Side-chain substitutions in a nanobody against a carboxymuconolactone decarboxylase family protein

The target is a bacterial protein of the carboxymuconolactone decarboxylase family, possibly a single domain of it.

Target sequence: MKAIEKRPINKIDQVDHAITKELTMEEKIDDVVRKTAKERMTESRVANLQDLMNFFDPELAADIGNFVLGKLYSRSVIPWKTRQLCAVAALSVLYRPEQLRGHITYALQAGVTKEEIGEAIVQMAIYGGFPAAIEALKVAKQVIEDYQNTGG

The binder is a nanobody, with three recognition loops called CDR1, CDR2 and CDR3.

Starting binder: QVQLVESGGGVVQAGGSLRLSCAASGSGVVFIIMAWYRQAPGNVRRLVAAIGDAFGFYNYEDSVRGRFTISRDNAENTVSLQMNSLKPEDTAIYYCNVLFASRDGDDEGESWGQGTQVTVSS

Structure prediction before any mutation:
Amino acid sequence: MKAIEKRPINKIDQVDHAITKELTMEEKIDDVVRKTAKERMTESRVANLQDLMNFFDPELAADIGNFVLGKLYSRSVIPWKTRQLCAVAALSVLYRPEQLRGHITYALQAGVTKEEIGEAIVQMAIYGGFPAAIEALKVAKQVIEDYQNTGG
Amino acid sequence: QVQLVESGGGVVQAGGSLRLSCAASGSGVVFIIMAWYRQAPGNVRRLVAAIGDAFGFYNYEDSVRGRFTISRDNAENTVSLQMNSLKPEDTAIYYCNVLFASRDGDDEGESWGQGTQVTVSS
Repeated sequence: MKAIEKRPINKIDQVDHAITKELTMEEKIDDVVRKTAKERMTESRVANLQDLMNFFDPELAADIGNFVLGKLYSRSVIPWKTRQLCAVAALSVLYRPEQLRGHITYALQAGVTKEEIGEAIVQMAIYGGFPAAIEALKVAKQVIEDYQNTGG
Repeated sequence: QVQLVESGGGVVQAGGSLRLSCAASGSGVVFIIMAWYRQAPGNVRRLVAAIGDAFGFYNYEDSVRGRFTISRDNAENTVSLQMNSLKPEDTAIYYCNVLFASRDGDDEGESWGQGTQVTVSS
């Protein structure tokens, strides 16, 4: 069955996008943590580039957010699941285990299968060598097992 | 098919606060970007704020920066907009918007809420 609806992002709306700075989360931390306690397994993540740059330069952090959401993630040239697999493949070659762990979790949430993740990583052994692929597969196995044990 | 249920609009005096909420539901989809747009009478619909997936990238219109906070509850697929220090020029119909992808295929789509009125009186 095909998806119900596909629509391009309105370019006029994107032209009117404003650059903003990081809003405070401390005032809401207690409520958010309690409300999502059952999702703690999905909160194992590292700070993204926008979070880190917001400490150094909030305007540049806002530009980063606009680029990622407004210019990159809003595009449909490749499917969302394919974007996740590209990230997993790249991080396995670069051997960035903290980032890899987070992106494998996100790929699983997007519907990427255990088999697809394994295939993407093992294919990268051609480019990054068997030791990098082995370490990436160990990370993936742990993340997948944790995901299955929490029901997703 | 994706359904959006918006709530939280209303009438407030300038300087006041409102919180908009939008719950998204749909079988077999993941929500890539959740956003709020607004439209004043006679004007085009414009982005107010957007927030991404679990990694939480975000974007705001300049005029709401520092006053509005977008947040997302991925377990409930709910996006909220906390609007503080409201001004009369914030008066508009606010629309929830989602970009979503099929978990079982390559299809992606966009859906809009019906809109909720926010009126800020002097």

The site is mostly helical, combining the target's nonpolar Ile64, Val68 and Leu69 with the rings of Trp80, His103 and Tyr106 and polar residues such as Gln50 and Gln109. Numbering is sequential along each chain and follows no antibody scheme. All structures, and all gains or losses in binding, are computed rather than measured. Each variant is made from the running best, initially the starting binder, and compared with it.

1. Predicted affinity following V30T is maintained. In CDR1, threonine keeps valine's packing against target Ala110 and adds a hydrogen bond to the backbone of target Gln109. The new bond may only repay the cost of taking a hydroxyl out of water. The starting binder stays.

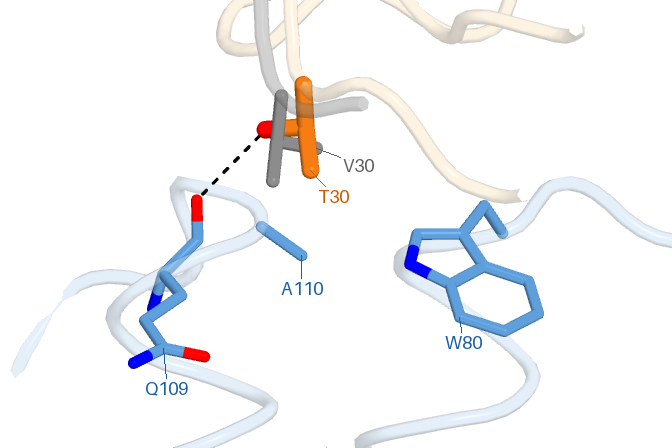
V30T near target Trp80, Gln109 and Ala110, with the old side chain gray, the new one orange and target residues blue. Only one of the repeated predictions is pictured each time, with dashes for its possible hydrogen bonds; the text goes by what most predictions agree on, which may be fewer bonds.

2. The F100L mutant should bind about as well as the running best. Neither side chain at this CDR3 position touches the target consistently, which probably makes the ring dispensable. Binder Arg103 gains packing on target Ala110 as the pose shifts, but the substitution is not kept.

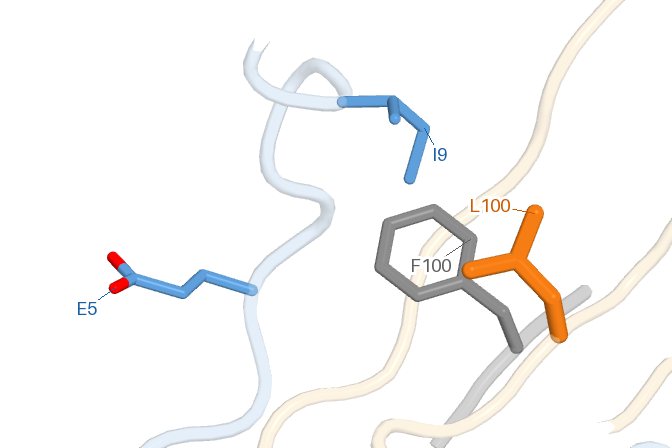
F100L with target Glu5 and Ile9.

3. With N59M/D106A/D107W, the modelled binder ends up binding about as well as before. Met59 in CDR2 trades a hydrogen bond to target Asn66 for added packing on Leu69. In CDR3, Ala106 loses target Pro79, Trp107 finds no lasting partner, and Arg103 loses its bond to target Lys81. Gains and losses may cancel, and none of the three is kept.

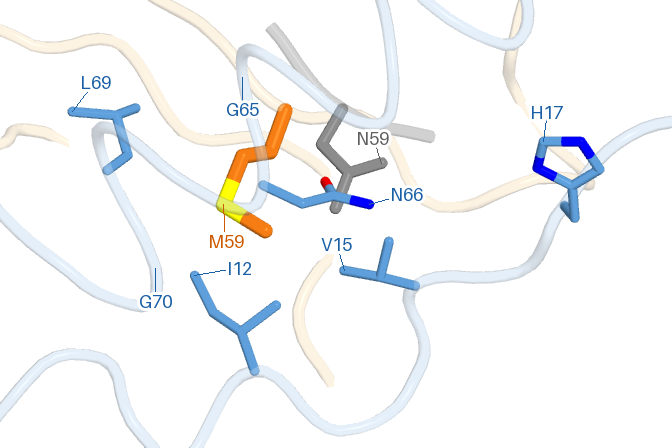
N59M with target residues including Asn66 and Leu69.

4. For predicted binding, G105S is beneficial. Serine, like glycine, only grazes target Lys81, so direct contact explains little. It may restrict the flexible CDR3 backbone in a useful shape, and nearby binder Arg103 now packs against target Ala110, although F100L produced that contact without a benefit. This variant becomes the running best.

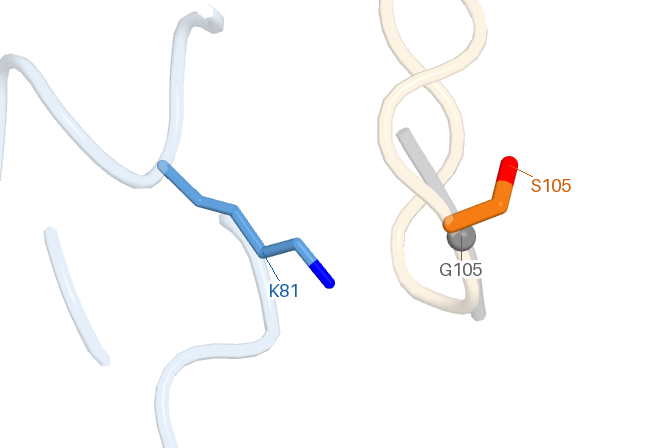
G105S near target Lys81, with the old binder laid onto the new pose.

5. F57H/R103L/G109D yields a binder expected to grip far less firmly, and no reliable pose emerges. Phe57 in CDR2 had covered target Ile64, Val68 and Leu69, a greasy patch likely to suit polar histidine less. Binder Arg103 had bonded to the backbone of target Lys81, Leu108 and Gln109, whereas binder Gly109 had no regular contact. Either lost side chain could matter, and the set is discarded.

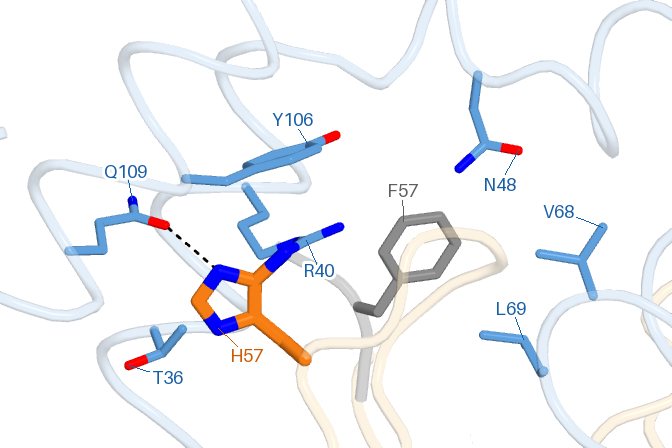
F57H with target residues including Val68 and Leu69.

6. Computed affinity following V30K/A50D/R103H decreases, and the binder docks differently. Lys30 and His103 leave target Ala110 for Ile29 and Met25, while Asp50 in CDR2 forms a salt bridge with target Arg40. These new contacts apparently do not make up for the original arrangement, including binder Arg103's backbone bonds. The running best stands.

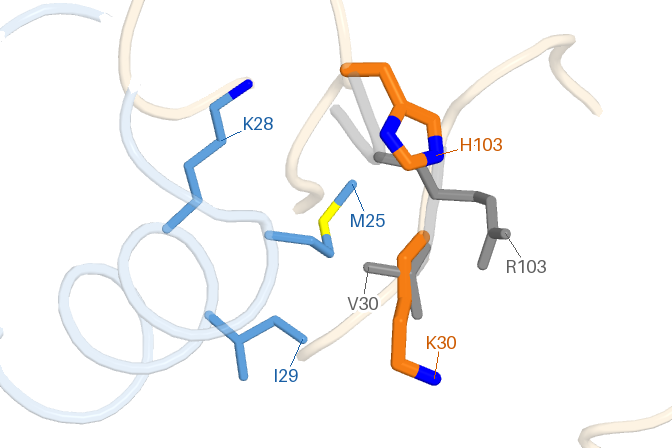
R103H and V30K with target Met25, Lys28 and Ile29, the old binder laid onto the new pose.

7. The A54M/F57W/L99K mutant should bind more avidly than the running best. Met54 in CDR2 gives up a backbone bond to target Tyr106 but reaches across Tyr73, His103 and Tyr106, rings that suit a flexible nonpolar chain. Trp57 keeps most of phenylalanine's contacts. Lys99 in CDR3 bonds to the backbone of target Ser74 and Arg75, and binder Glu108 gains a bond to target Ser76. The credit cannot be divided, and all three carry forward.

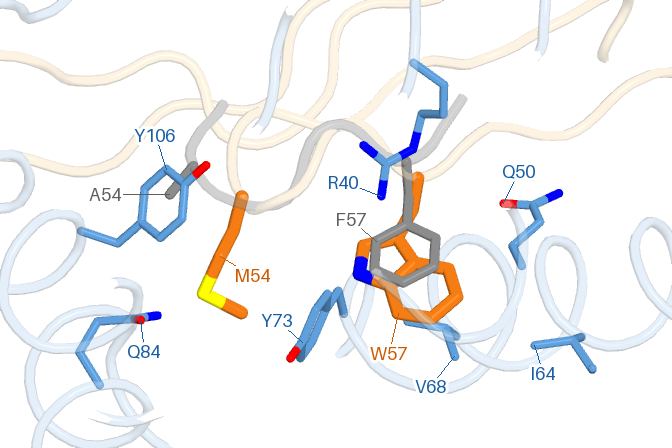
F57W and A54M with target residues including Ile64, Val68, Tyr73 and Tyr106.

8. With R103P, the binder is predicted to end up binding worse. Proline still touches target Ala110 but loses Gly111 and the hydrogen bonds to Lys81 and Gln109, and binder Val30 slips off Ala110. This lone substitution shows that the position matters, probably because proline lacks arginine's reach and hydrogen-bond donors and also constrains the loop. Arginine stays.

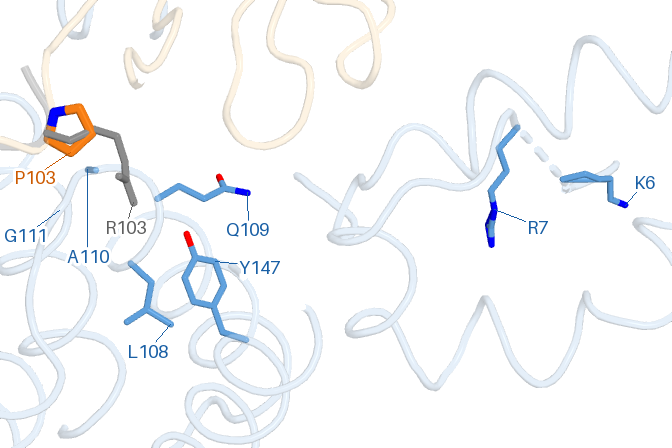
R103P with target residues including Gln109, Ala110 and Gly111.

9. For modelled binding, I32V/Y58F/A101L is strongly detrimental, leaving no trustworthy pose. Binder Ile32 and Ala101 had both rested against target Trp80, so shrinking one and enlarging the other may spoil the fit around that ring. Phe58 in CDR2 also lacks the hydroxyl needed for tyrosine's bond to target Asn54. The set is dropped.

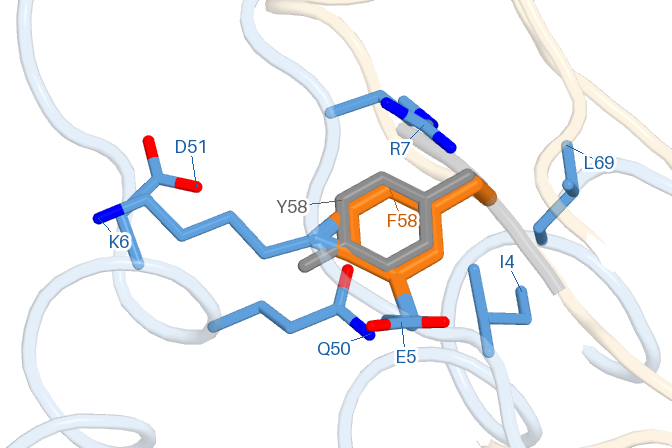
Y58F with target residues including Gln50, Asp51 and Leu69.

10. Y58T yields a binder expected to grip about as firmly. Threonine keeps the backbone hydrogen bond to target Gln50 but loses the ring's packing and the bond to Asn54, while binder Arg65, in the framework, meets target Ala62. The tyrosine side chain seems dispensable, which points suspicion in the previous variant toward the Trp80 contacts. The running best is unchanged.

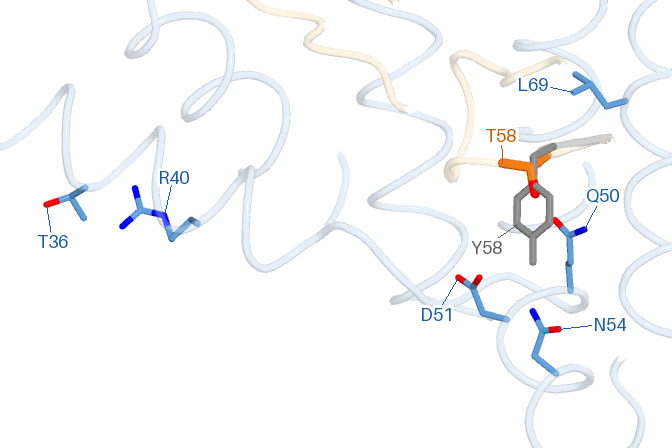
Y58T with target residues including Gln50 and Asn54.

11. Predicted affinity following I33L/M54W/D106V decreases sharply. Leu33 in CDR1 holds target Leu69 but loses Ser74, and binder Glu108 loses target Ser76. Trp54 meets the same rings as methionine, and Val106 still touches target Pro79. These modest changes hardly explain so large a drop, though rigid tryptophan may crowd its neighbors. Nothing is kept.

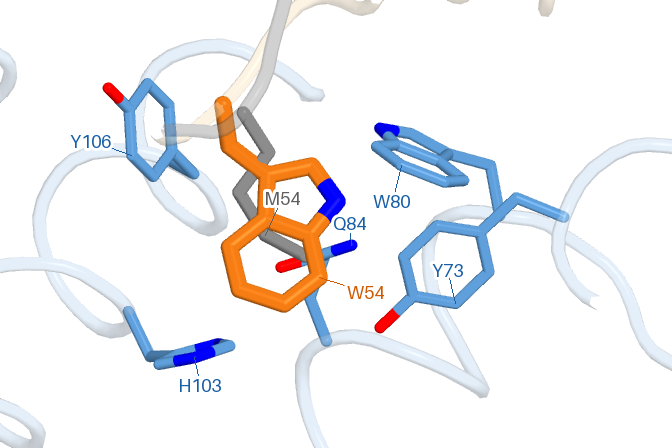
M54W with target Tyr73, Trp80, Gln84, His103 and Tyr106.

12. The F55N/K99E/R103Q mutant should bind less avidly, and it adopts a different pose. Asn55 in CDR2 loses phenylalanine's packing on target Val46 and His103. Glu99, its charge reversed, leaves the backbone of target Ser74 and Arg75 for a salt bridge with Lys11. Gln103 keeps most of arginine's contacts but not the bond to target Lys81. Lost aromatic surface and lost positive charge are both plausible causes, and the set is dropped.

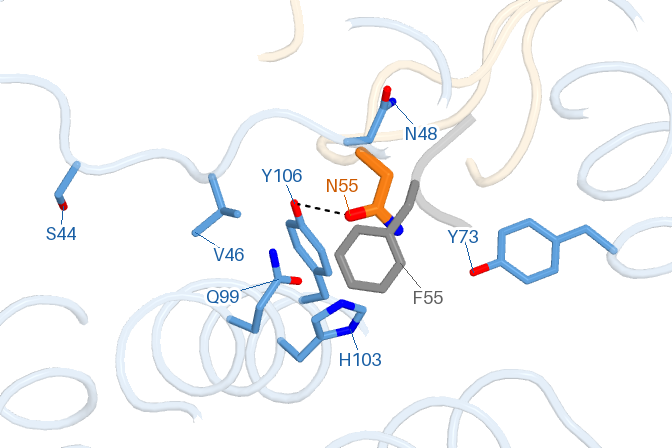
F55N with target residues including Val46, Asn48, His103 and Tyr106.

13. With S102T/R103H/S105M, all in CDR3, the modelled binder ends up binding far worse. His103 retains contact with target Gln109, Ala110 and Gly111 but loses the bond to Lys81. Met105 also leaves Lys81, which Thr102 merely brushes. So few lost contacts suggest that loop shape may matter too. The running best remains.

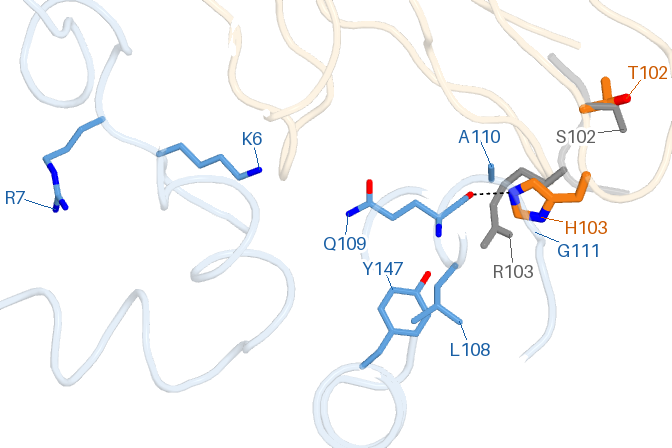
R103H and S102T with target residues including Gln109, Ala110 and Gly111.

14. For computed binding, I32T/I33M/K99L is detrimental. Thr32 and Met33 keep their predecessors' partners, though threonine offers target Trp80 less nonpolar surface. Leu99 cannot reproduce lysine's bonds to the backbone of target Ser74 and Arg75, and binder Glu108 loses target Ser76. This is consistent with a useful lysine, without isolating it. The variant is set aside.

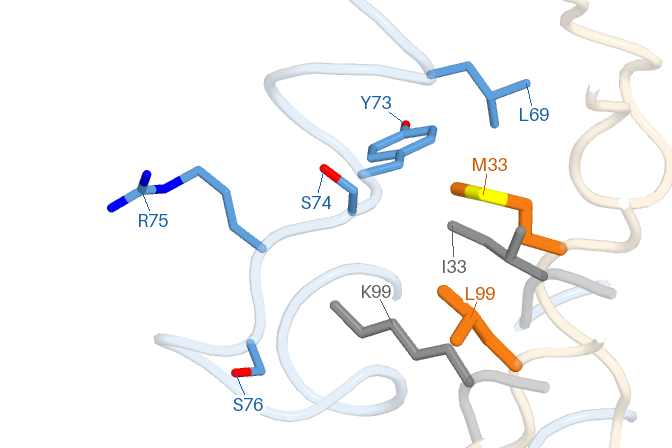
I33M and K99L with target Leu69, Tyr73, Ser74, Arg75 and Ser76.

15. D53Q/S102R/E108D yields a binder predicted to grip more firmly. In CDR2, the longer, neutral Gln53 packs on target Tyr106 and bonds to Gln109, both of which aspartate had only skimmed in the running best. Arg102 stays peripheral, and Asp108 keeps the bond to the backbone of target Trp80 while giving up Ser76. Binder Ser105 gains a backbone bond to target Lys81, and binder Arg65 reaches target Ala62. Gln53 is a plausible but unproven source of the gain, and all three carry forward.

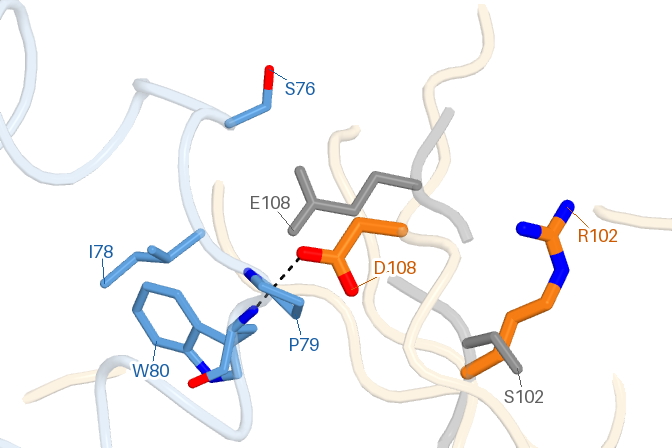
E108D and S102R with target Ser76, Ile78, Pro79 and Trp80.

16. Expected affinity following W57F/Y58T/R103P decreases greatly. Phe57 touches the same target residues as tryptophan, and Thr58 again keeps only its backbone bond. Pro103 loses the bonds to target Leu108 and Gln109, and binder Val30 and Ile33 let go of target Ala110 and Leu69. Proline, unfavorable on its own, is the likeliest cause, though the smaller CDR2 side chains may add to the loss. The set is not kept.

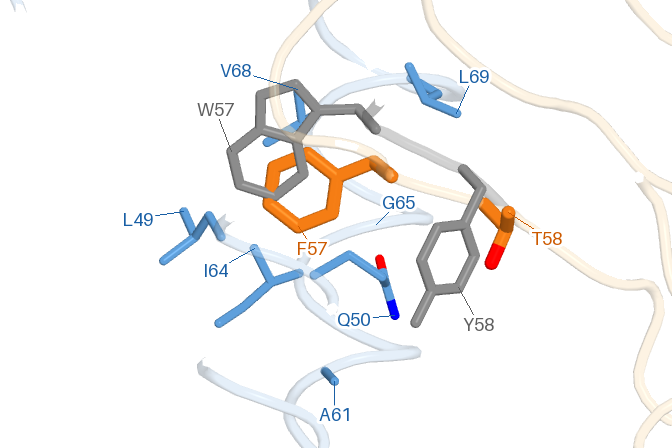
W57F and Y58T with target residues including Gln50, Ile64, Val68 and Leu69.

17. The A50P/I51R/G52K mutant should bind far less avidly, and no dependable pose is found. The original residues, at the start of CDR2, scarcely touch target Leu69, so the damage may be structural. Proline can disrupt a strand, and two long charged chains may disturb the base of the loop. The running best stands.

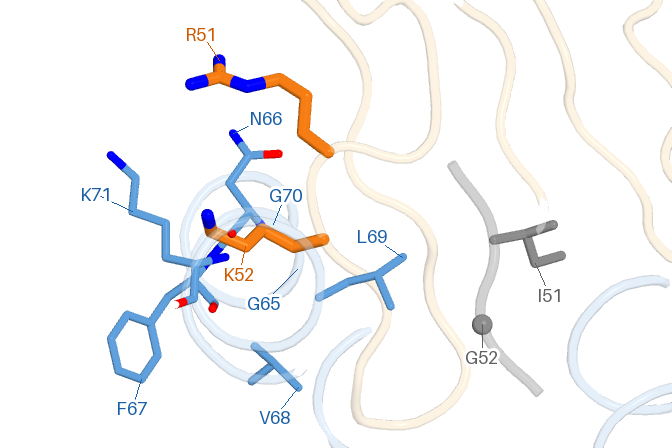
I51R and G52K with target residues including Val68 and Leu69, the variant laid onto the earlier design's pose.

The best design overall is variant 15, which carries D53Q/A54M/F57W/L99K/S102R/G105S/E108D. It is predicted to bind far better than the starting binder, with a confidently modelled interface.

Final binder: QVQLVESGGGVVQAGGSLRLSCAASGSGVVFIIMAWYRQAPGNVRRLVAAIGQMFGWYNYEDSVRGRFTISRDNAENTVSLQMNSLKPEDTAIYYCNVKFARRDSDDDGESWGQGTQVTVSS

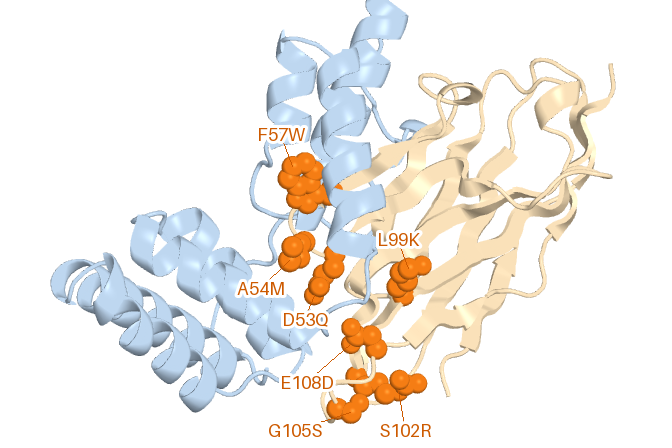
The final complex, with the target pale blue, the binder pale orange and side chains that differ from the start as orange spheres.

Against this target, the predictions favor a CDR2 rich in nonpolar surface: a large aromatic at binder position 57 over target Ile64, Val68 and Leu69, and Met54 and Phe55 against target His103 and Tyr106, with Gln53 bonding to target Gln109 alongside. Binder Ile32 and the small Ala101 flank target Trp80, while Ile33 covers target Leu69 and Ser74. In CDR3, they favor hydrogen bonds to the target's backbone, above all from Arg103 to Lys81, Leu108 and Gln109, supported by Ser105 and by Asp108 at target Trp80. Binder Lys99 accompanies a gain, although its bonds are not among the final design's main contacts.

Binder positions 30, 58 and 100 tolerate the single substitutions tried. The predictions disfavor replacing Arg103, since every variant that does so fares worse. On the weaker evidence of grouped substitutions, they also disfavor polar residues at 55 or 57, tryptophan at 54, resizing the residues that flank target Trp80, and placing proline and long charged chains at 50 to 52.